The target was the methylated-DNA-[protein]-cysteine S-methyltransferase DNA binding domain-containing protein from a Gemmatimonadaceae bacterium.

Target sequence: MPDHTVDSILDTLATQRQRATYAAVAGVVNTAPRTLMQGRPRDPHHSWIVSKRTGQPTGYPDDQVAAELTERPEILGSREELLTWLSQVQ

Starting nanobody, numbered sequentially along the chain: QVKLQESGGGLVQPGGSLRLSCASSVPISSFWYMGWYRQAPGKQRELVAGIFVSGRTNYADSVKGRFTISRDDAKNTVFLQMNSLTTEDTAVYYCNARGFVNNRQQDYWGQGTQVTVSS

Folding the sequences together gives this model.
């Protein structure tokens, strides 16, 4: 089975309209949260990874955040939670 | 078929307590998240408390310190202990569970239980 990548996680989050924190995603892909999104565009597709403190993606213009971002109020907050969620999608 | 059944609602005086239960027809470990929402007349449905399969909980600011969500996997039941109730807590309370059907997130809802806080 292929490992999860930032791109594969983003595709799943966007499809399911589900937020996850930088720490949760970084934990799954084994990288530092601060560099997780380095070099990636700030557009609606990438806006599903969010700050735990604000529930919003860091440094995005308002018009580049997914319109449905807060439709689901809960946020996947840890590696364990995100891995369990990803396993249940299938 | 997933079925969620709430119980424990009723009429209570301000300052009182109630304990809501939500029984599931399937193991609650099947859901990555379960929670309680409420809807008062003229208001939108709002999250009250939730619990992840990990055991981590989250609460609306208005209920923190007064309400406690818990789960009992052996009984396939999630509970909401509500203490120090005020008239602002009057609402229909709905149990919610989240899983997946055909690779899509699926919400399951109970029919709701009325909580009325009145002197």

All structures, and every gain, loss or retention of binding, were computed rather than measured.

The first variant changed the binder's W to S at position 32 and F to W at position 100, and binding was predicted to weaken sharply. In the starting design, W32 of CDR1 lay against the target's Q18, E74, L76 and W85, while F100 of CDR3 covered target Q16, W85, Q88 and V89. Both rings bordering the target's W85 were thus altered at once. The variant could not be placed reliably on the target, and the starting design remained the baseline.

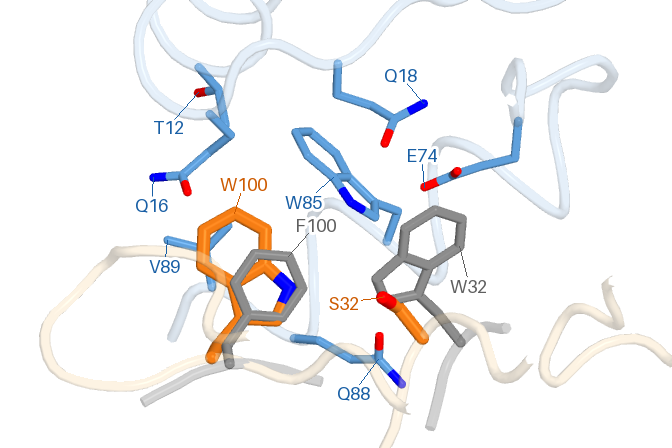
Positions 32 (W to S) and 100 (F to W), with old side chains gray, new ones orange, and target residues including Q18, E74, W85 and Q88 blue. Each close-up shows one of several predicted models, with close polar atoms joined by dashes; the description keeps to bonds found in a majority of the models.

With V to I at position 53 and S to T at position 54, both in CDR2, the modelled binder performed better than the baseline. I53 rested on the target's T84, as valine had. T54 kept the hydrogen bond to target E81 and also reached E80. Each substitution added one carbon, plausibly filling space along this helix, though their effects were not separated. Both were carried forward.

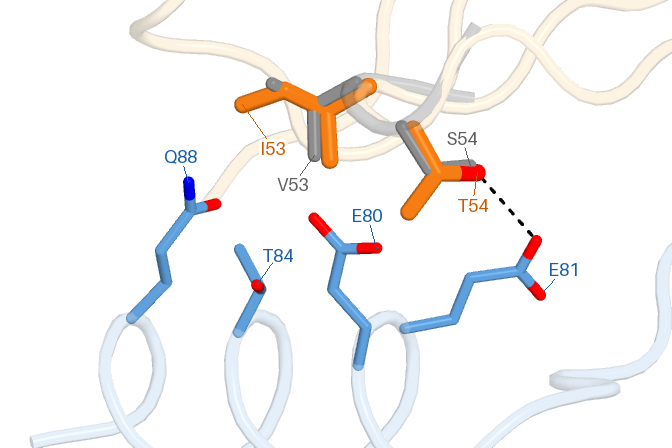
V to I at position 53 and S to T at position 54, beside target E80, E81 and T84.

After F to Y at position 52 and N to G at position 102, the binder was expected to hold the target more loosely. F52 in CDR2 had touched the target's I75 and E81; tyrosine stayed against E81 and hydrogen-bonded to the I75 backbone. N102 in CDR3 had no persistent partner, and glycine only grazed target Q88, V89 and Q90. These contacts did not explain the loss, and the pair was dropped.

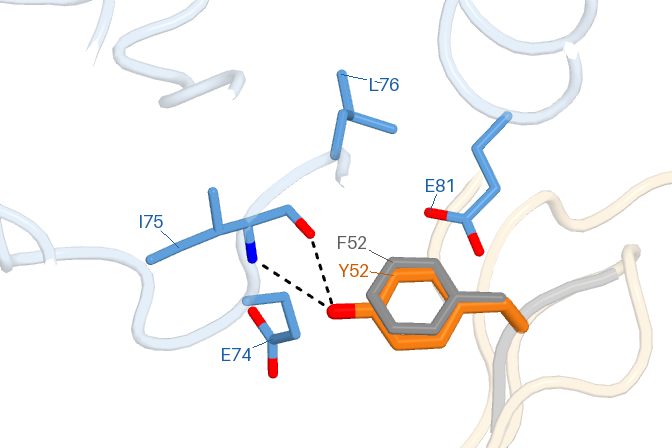
F to Y at position 52, with target E74, I75, L76 and E81.

Following I to V at position 53 and F to L at position 100, predicted binding was greatly reduced. V53 only brushed the target's T84. L100 still met target Q88 and V89 but no longer reached Q16 or W85. The binder's N103 and Q105 also lost their backbone hydrogen bonds to target Q16, and Q105 its bond to Q18. The smaller leucine may have left CDR3 poorly seated, although valine could have contributed.

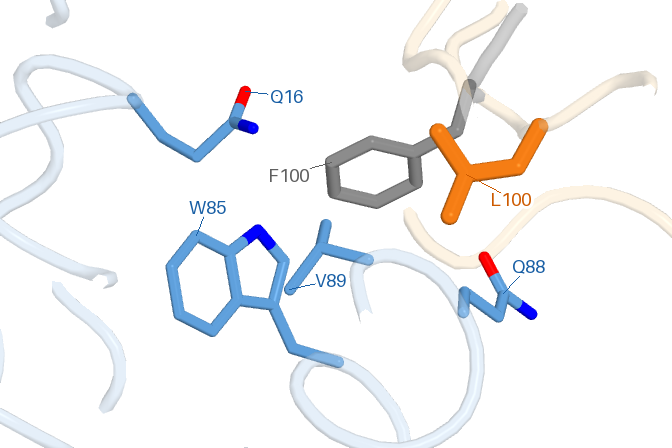
F to L at position 100, among target Q16, W85, Q88 and V89.

The variant with F to S at position 31 and T to S at position 54 showed essentially unchanged computed binding. Position 31, in CDR1, merely skimmed the target's Q88 with either side chain. S54 kept the hydrogen bond to target E81 but gave up E80, and the binder's I53 slipped off target T84. Those peripheral contacts seemed dispensable in this combination. The baseline kept F31 and T54.

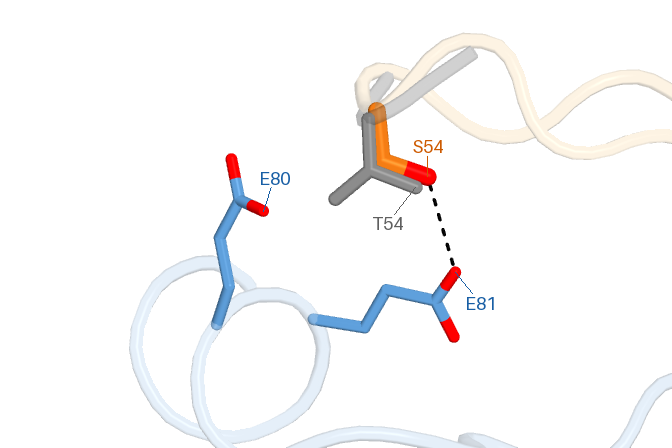
T to S at position 54, next to target E80 and E81.

With F to W at position 100 applied alone, predicted binding fell steeply. Tryptophan retained the target's W85, Q88 and V89 but lost Q16. This substitution was enough for a large penalty, so it could have accounted for the first variant's loss without help from S32. Together with the leucine result, it suggested a site that suited the size and shape of phenylalanine.

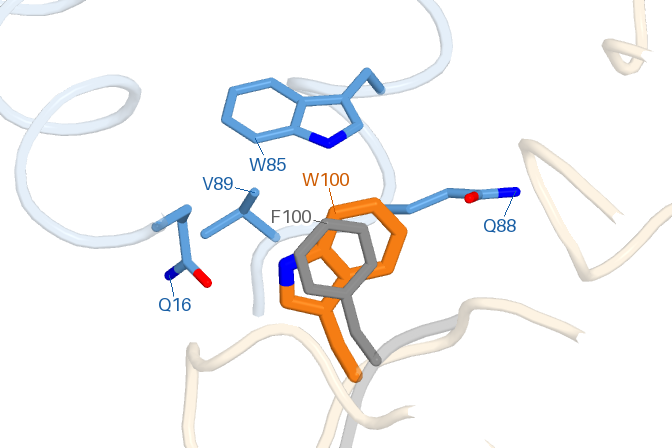
F to W at position 100, surrounded by target Q16, W85, Q88 and V89.

With F to Y at position 52 on its own, modelled binding held steady. The tyrosine again bonded to the backbone of target I75. Elsewhere, the binder's S29 backbone gained a hydrogen bond to target Q88 and framework Y37 gained one to E74, while framework L47 left target P73. The baseline stood, and the earlier loss now pointed toward glycine at position 102, at least when paired with tyrosine.

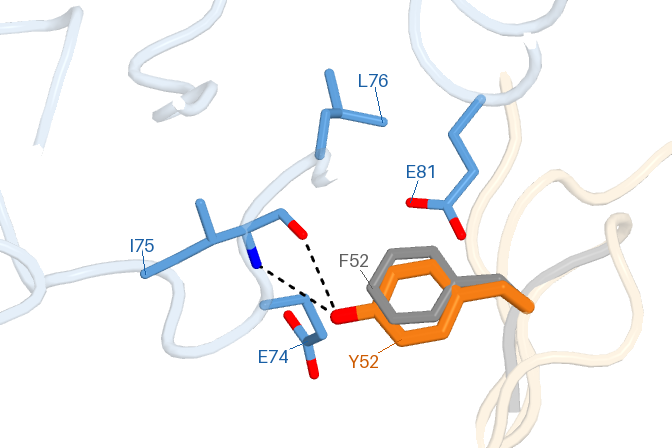
The lone F to Y substitution at position 52, near target I75 and E81.

The variant carrying F to R at position 52 and N to Q at position 103 was predicted to perform worse than the baseline. R52 bonded to the target's I75 backbone and formed a salt bridge with E81, but the binder's T54 lost its hydrogen bond to that glutamate and L47 lost target P73. Q103 preserved the backbone bond to target Q16. Since the binder's R56 already paired with E81, another arginine may have offered too little to replace the ring, though it was not tested alone.

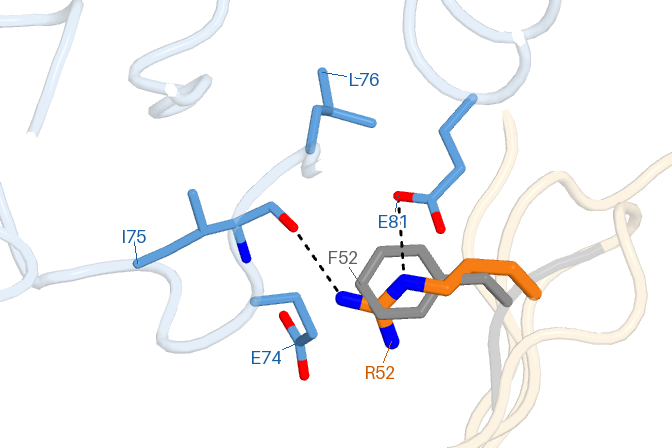
F to R at position 52, facing target E74, I75, L76 and E81.

After N to G at position 103, the binder was computed to hold on about as tightly as the baseline. This CDR3 residue bonded to the target's Q16 through its main chain, which glycine could do too. The side chain apparently mattered little here, and N103 stayed.

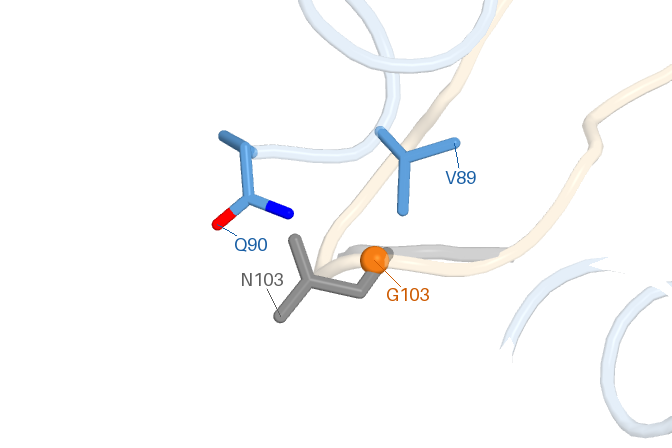
N to G at position 103, near target V89 and Q90.

Following R to K at position 98, predicted binding was enhanced. R98 in CDR3 had formed a salt bridge with the target's E74 while sitting close to the like-charged target R72. Lysine lay against E74, without a clear salt bridge in this model, and was still near R72. Its slimmer tip may have fitted better between the two, but the contacts left the reason open. K98 joined the baseline.

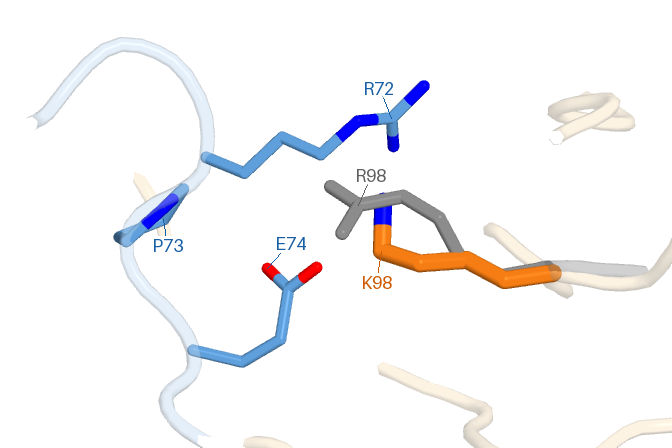
R to K at position 98, alongside target R72, P73 and E74.

Retried on this baseline, F to Y at position 52 with N to G at position 102 again showed reduced predicted binding. Y52 bonded to the target's I75 backbone and touched I75 and E81, but lost the contact with L76 that phenylalanine made here. G102 formed a main-chain hydrogen bond with target Q90, and the binder's Q105 gained one to target W85. The extra bonds did not rescue the pair, perhaps because glycine made CDR3 more flexible and costlier to order.

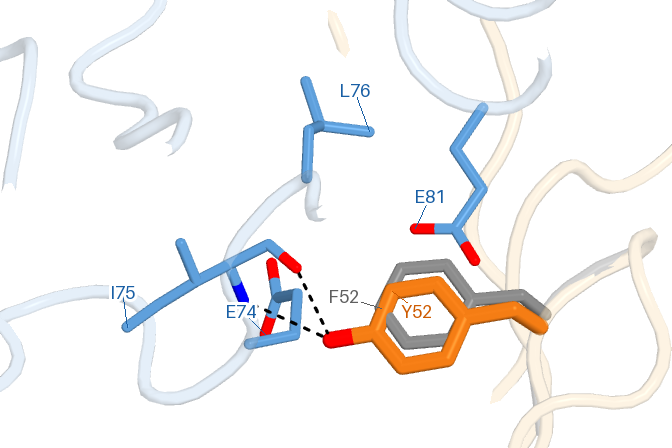
F to Y at position 52 in the K98 background, with target I75, L76 and E81.

With F to L at position 52 and N to D at position 103 applied, binding was expected to be much weaker. Leucine left the target's I75 and L76 and settled against E80, E81 and T84. The binder's W32 lost target Q18 and E74, and L47 lost P73, although Q105 gained a bond to W85. D103 kept the backbone bond to target Q16. The binder seemed to have shifted away from the target's P73–L76 loop, possibly for want of the ring, though the added negative charge could also have hurt.

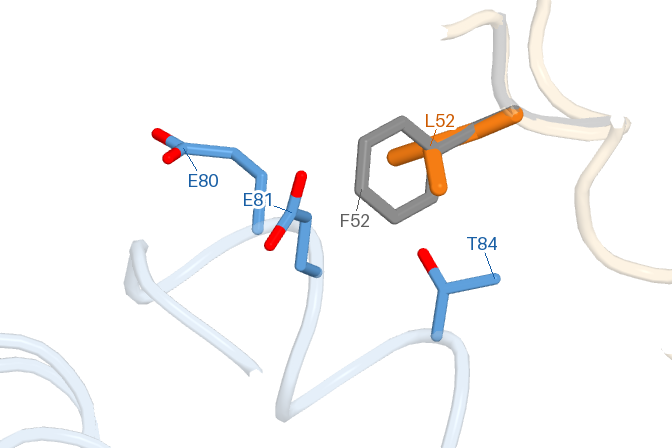
F to L at position 52 beside target E80, E81 and T84, with the old binder laid onto the new pose.

With F to Y at position 31 and F to I at position 52, computed binding weakened markedly. Y31 found no lasting partner, and I52 touched only the target's E81, abandoning I75 and L76. The binder's T54 came away from E81 and L47 from target P73, while W32 picked up target Q88. As with leucine, a branched aliphatic side chain appeared unable to span the target's loop and helix, although this too was a paired change.

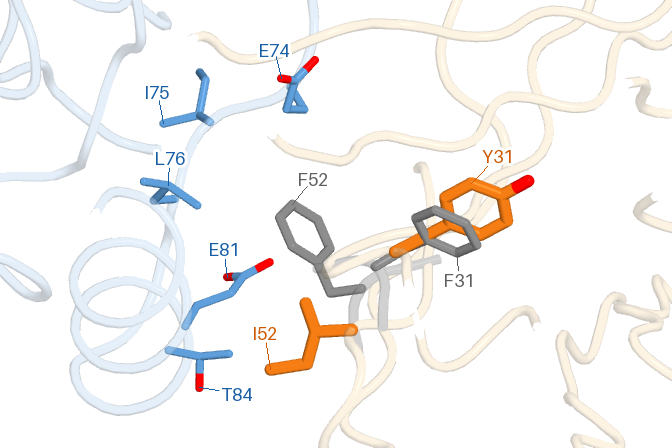
F to Y at position 31 and F to I at position 52, with target I75, L76 and E81.

The variant with F to I at position 31 and F to Y at position 52 performed better than the baseline in the predictions. I31 made no consistent contact, while Y52 lay across the target's E74, I75 and E81 and bonded to the I75 backbone. The binder's S30 backbone gained a hydrogen bond to target Q88, and Q105 gained one to W85, though F100 and Q105 both loosened their contact with target Q16. Tyrosine alone had been neutral on an earlier baseline, so the gain may have depended on I31 reshaping CDR1, or on the presence of K98. Both substitutions were kept.

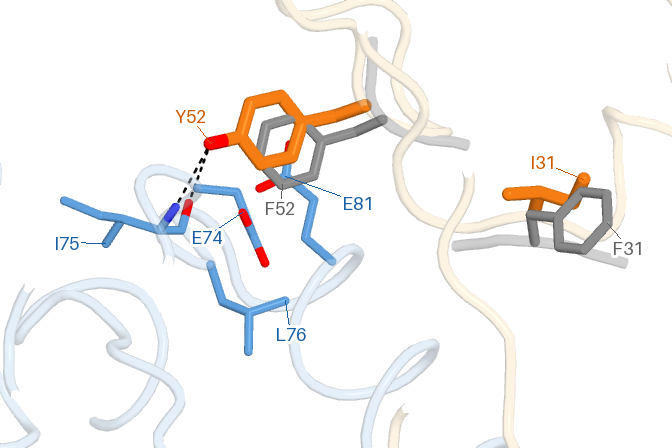
F to I at position 31 and F to Y at position 52, with target E74, I75, L76 and E81.

After Y to K at position 33 and D to L at position 107, the binder was predicted to hold on far more loosely. Y33 in CDR1 had rested against the target's E74, and D107 in CDR3 had formed a salt bridge with target R72. No dependable bound arrangement emerged for the variant. Lysine's charge might have suited E74, but the pair removed both a ring and R72's acidic partner, and either loss could have been responsible.

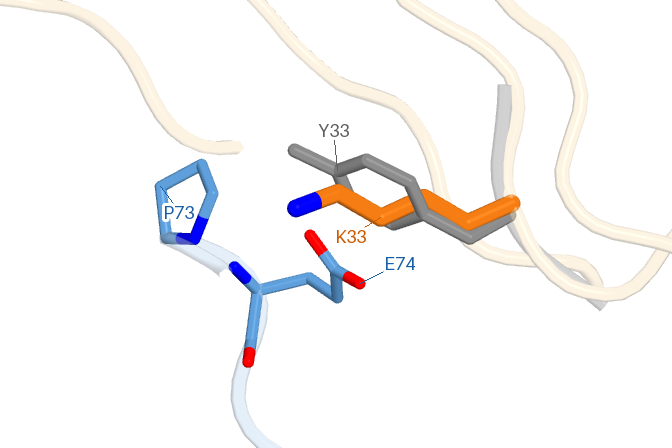
Y to K at position 33 near target P73 and E74, with the variant laid onto the earlier design's pose.

Following T to S at position 54 and N to Y at position 103, modelled binding was reduced. Serine again kept the bond to target E81 and lost E80. In this baseline N103 also hydrogen-bonded to the target's Q90; tyrosine touched Q90 without that bond, while retaining the backbone bond to Q16. Either small loss, or both, might have mattered, and neither substitution was adopted.

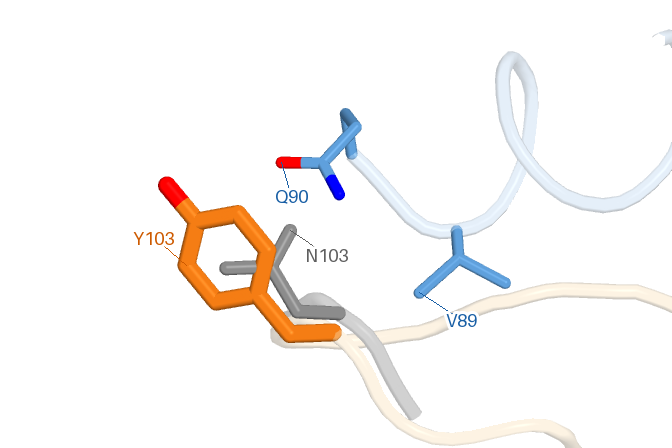
N to Y at position 103, beside target V89 and Q90.

The variant with N to H at position 103 showed about the same predicted binding as the baseline. Histidine kept the backbone bond to target Q16 and the contact with Q90, and traded the hydrogen bond to Q90 for one to the V89 backbone. The exchange appeared even, and N103 was retained.

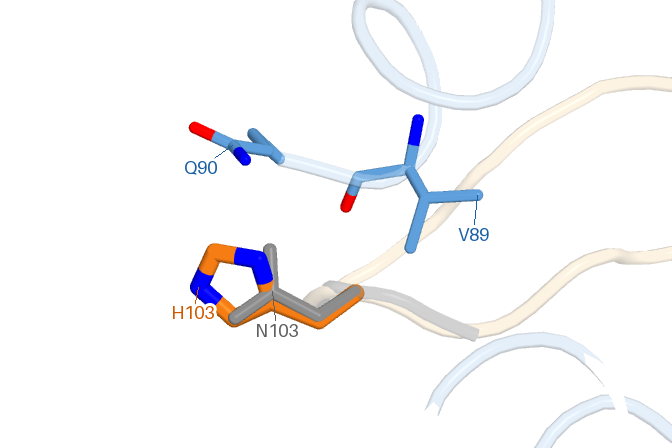
N to H at position 103, next to target V89 and Q90.

The best design overall therefore carried I31, Y52, I53, T54 and K98. Its interface was modelled with confidence, and it was predicted to bind far better than the starting nanobody.

Final sequence: QVKLQESGGGLVQPGGSLRLSCASSVPISSIWYMGWYRQAPGKQRELVAGIYITGRTNYADSVKGRFTISRDDAKNTVFLQMNSLTTEDTAVYYCNAKGFVNNRQQDYWGQGTQVTVSS

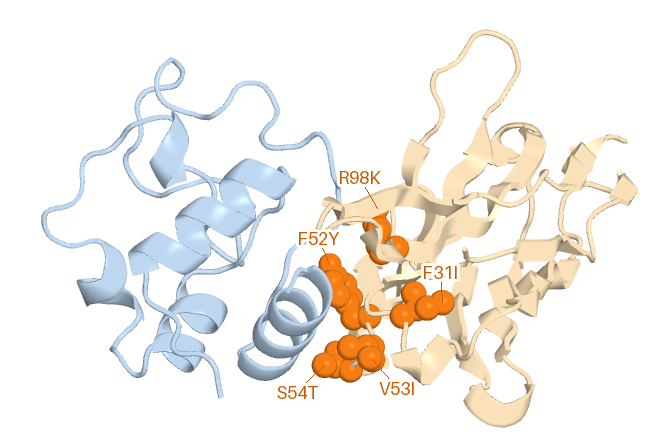
The final complex, with the target pale blue, the binder pale orange, and side chains that differ from the start as orange spheres.

Taken together, the predictions favored a binder with aromatic side chains in the middle of the interface. Phenylalanine at position 100 suited the target's W85, Q88 and V89, with the binder's W32 on the adjoining surface at Q18, E74, L76 and W85. Position 52 did best as tyrosine or phenylalanine, bridging target I75 and E81. Beside it, the modestly larger I53 and T54 were favored as a pair, with T54 and R56 supplying polar partners for target E81.

Around the target's R72 and E74, the models preferred lysine to arginine at position 98, where the final design made a salt bridge to E74, and supported keeping Y33 and the acidic D107. The binder's Q105 bonded to target Q16, Q18 and W85. Position 103 worked largely through its backbone and tolerated glycine or histidine, while position 31 made little direct contact.

The predictions argued most directly against tryptophan at position 100. From paired substitutions, they also disfavored leucine there, leucine, isoleucine or arginine at position 52, and glycine at position 102. An extra hydrogen bond or salt bridge did not by itself ensure better predicted binding, particularly when it came with the loss of an aromatic ring.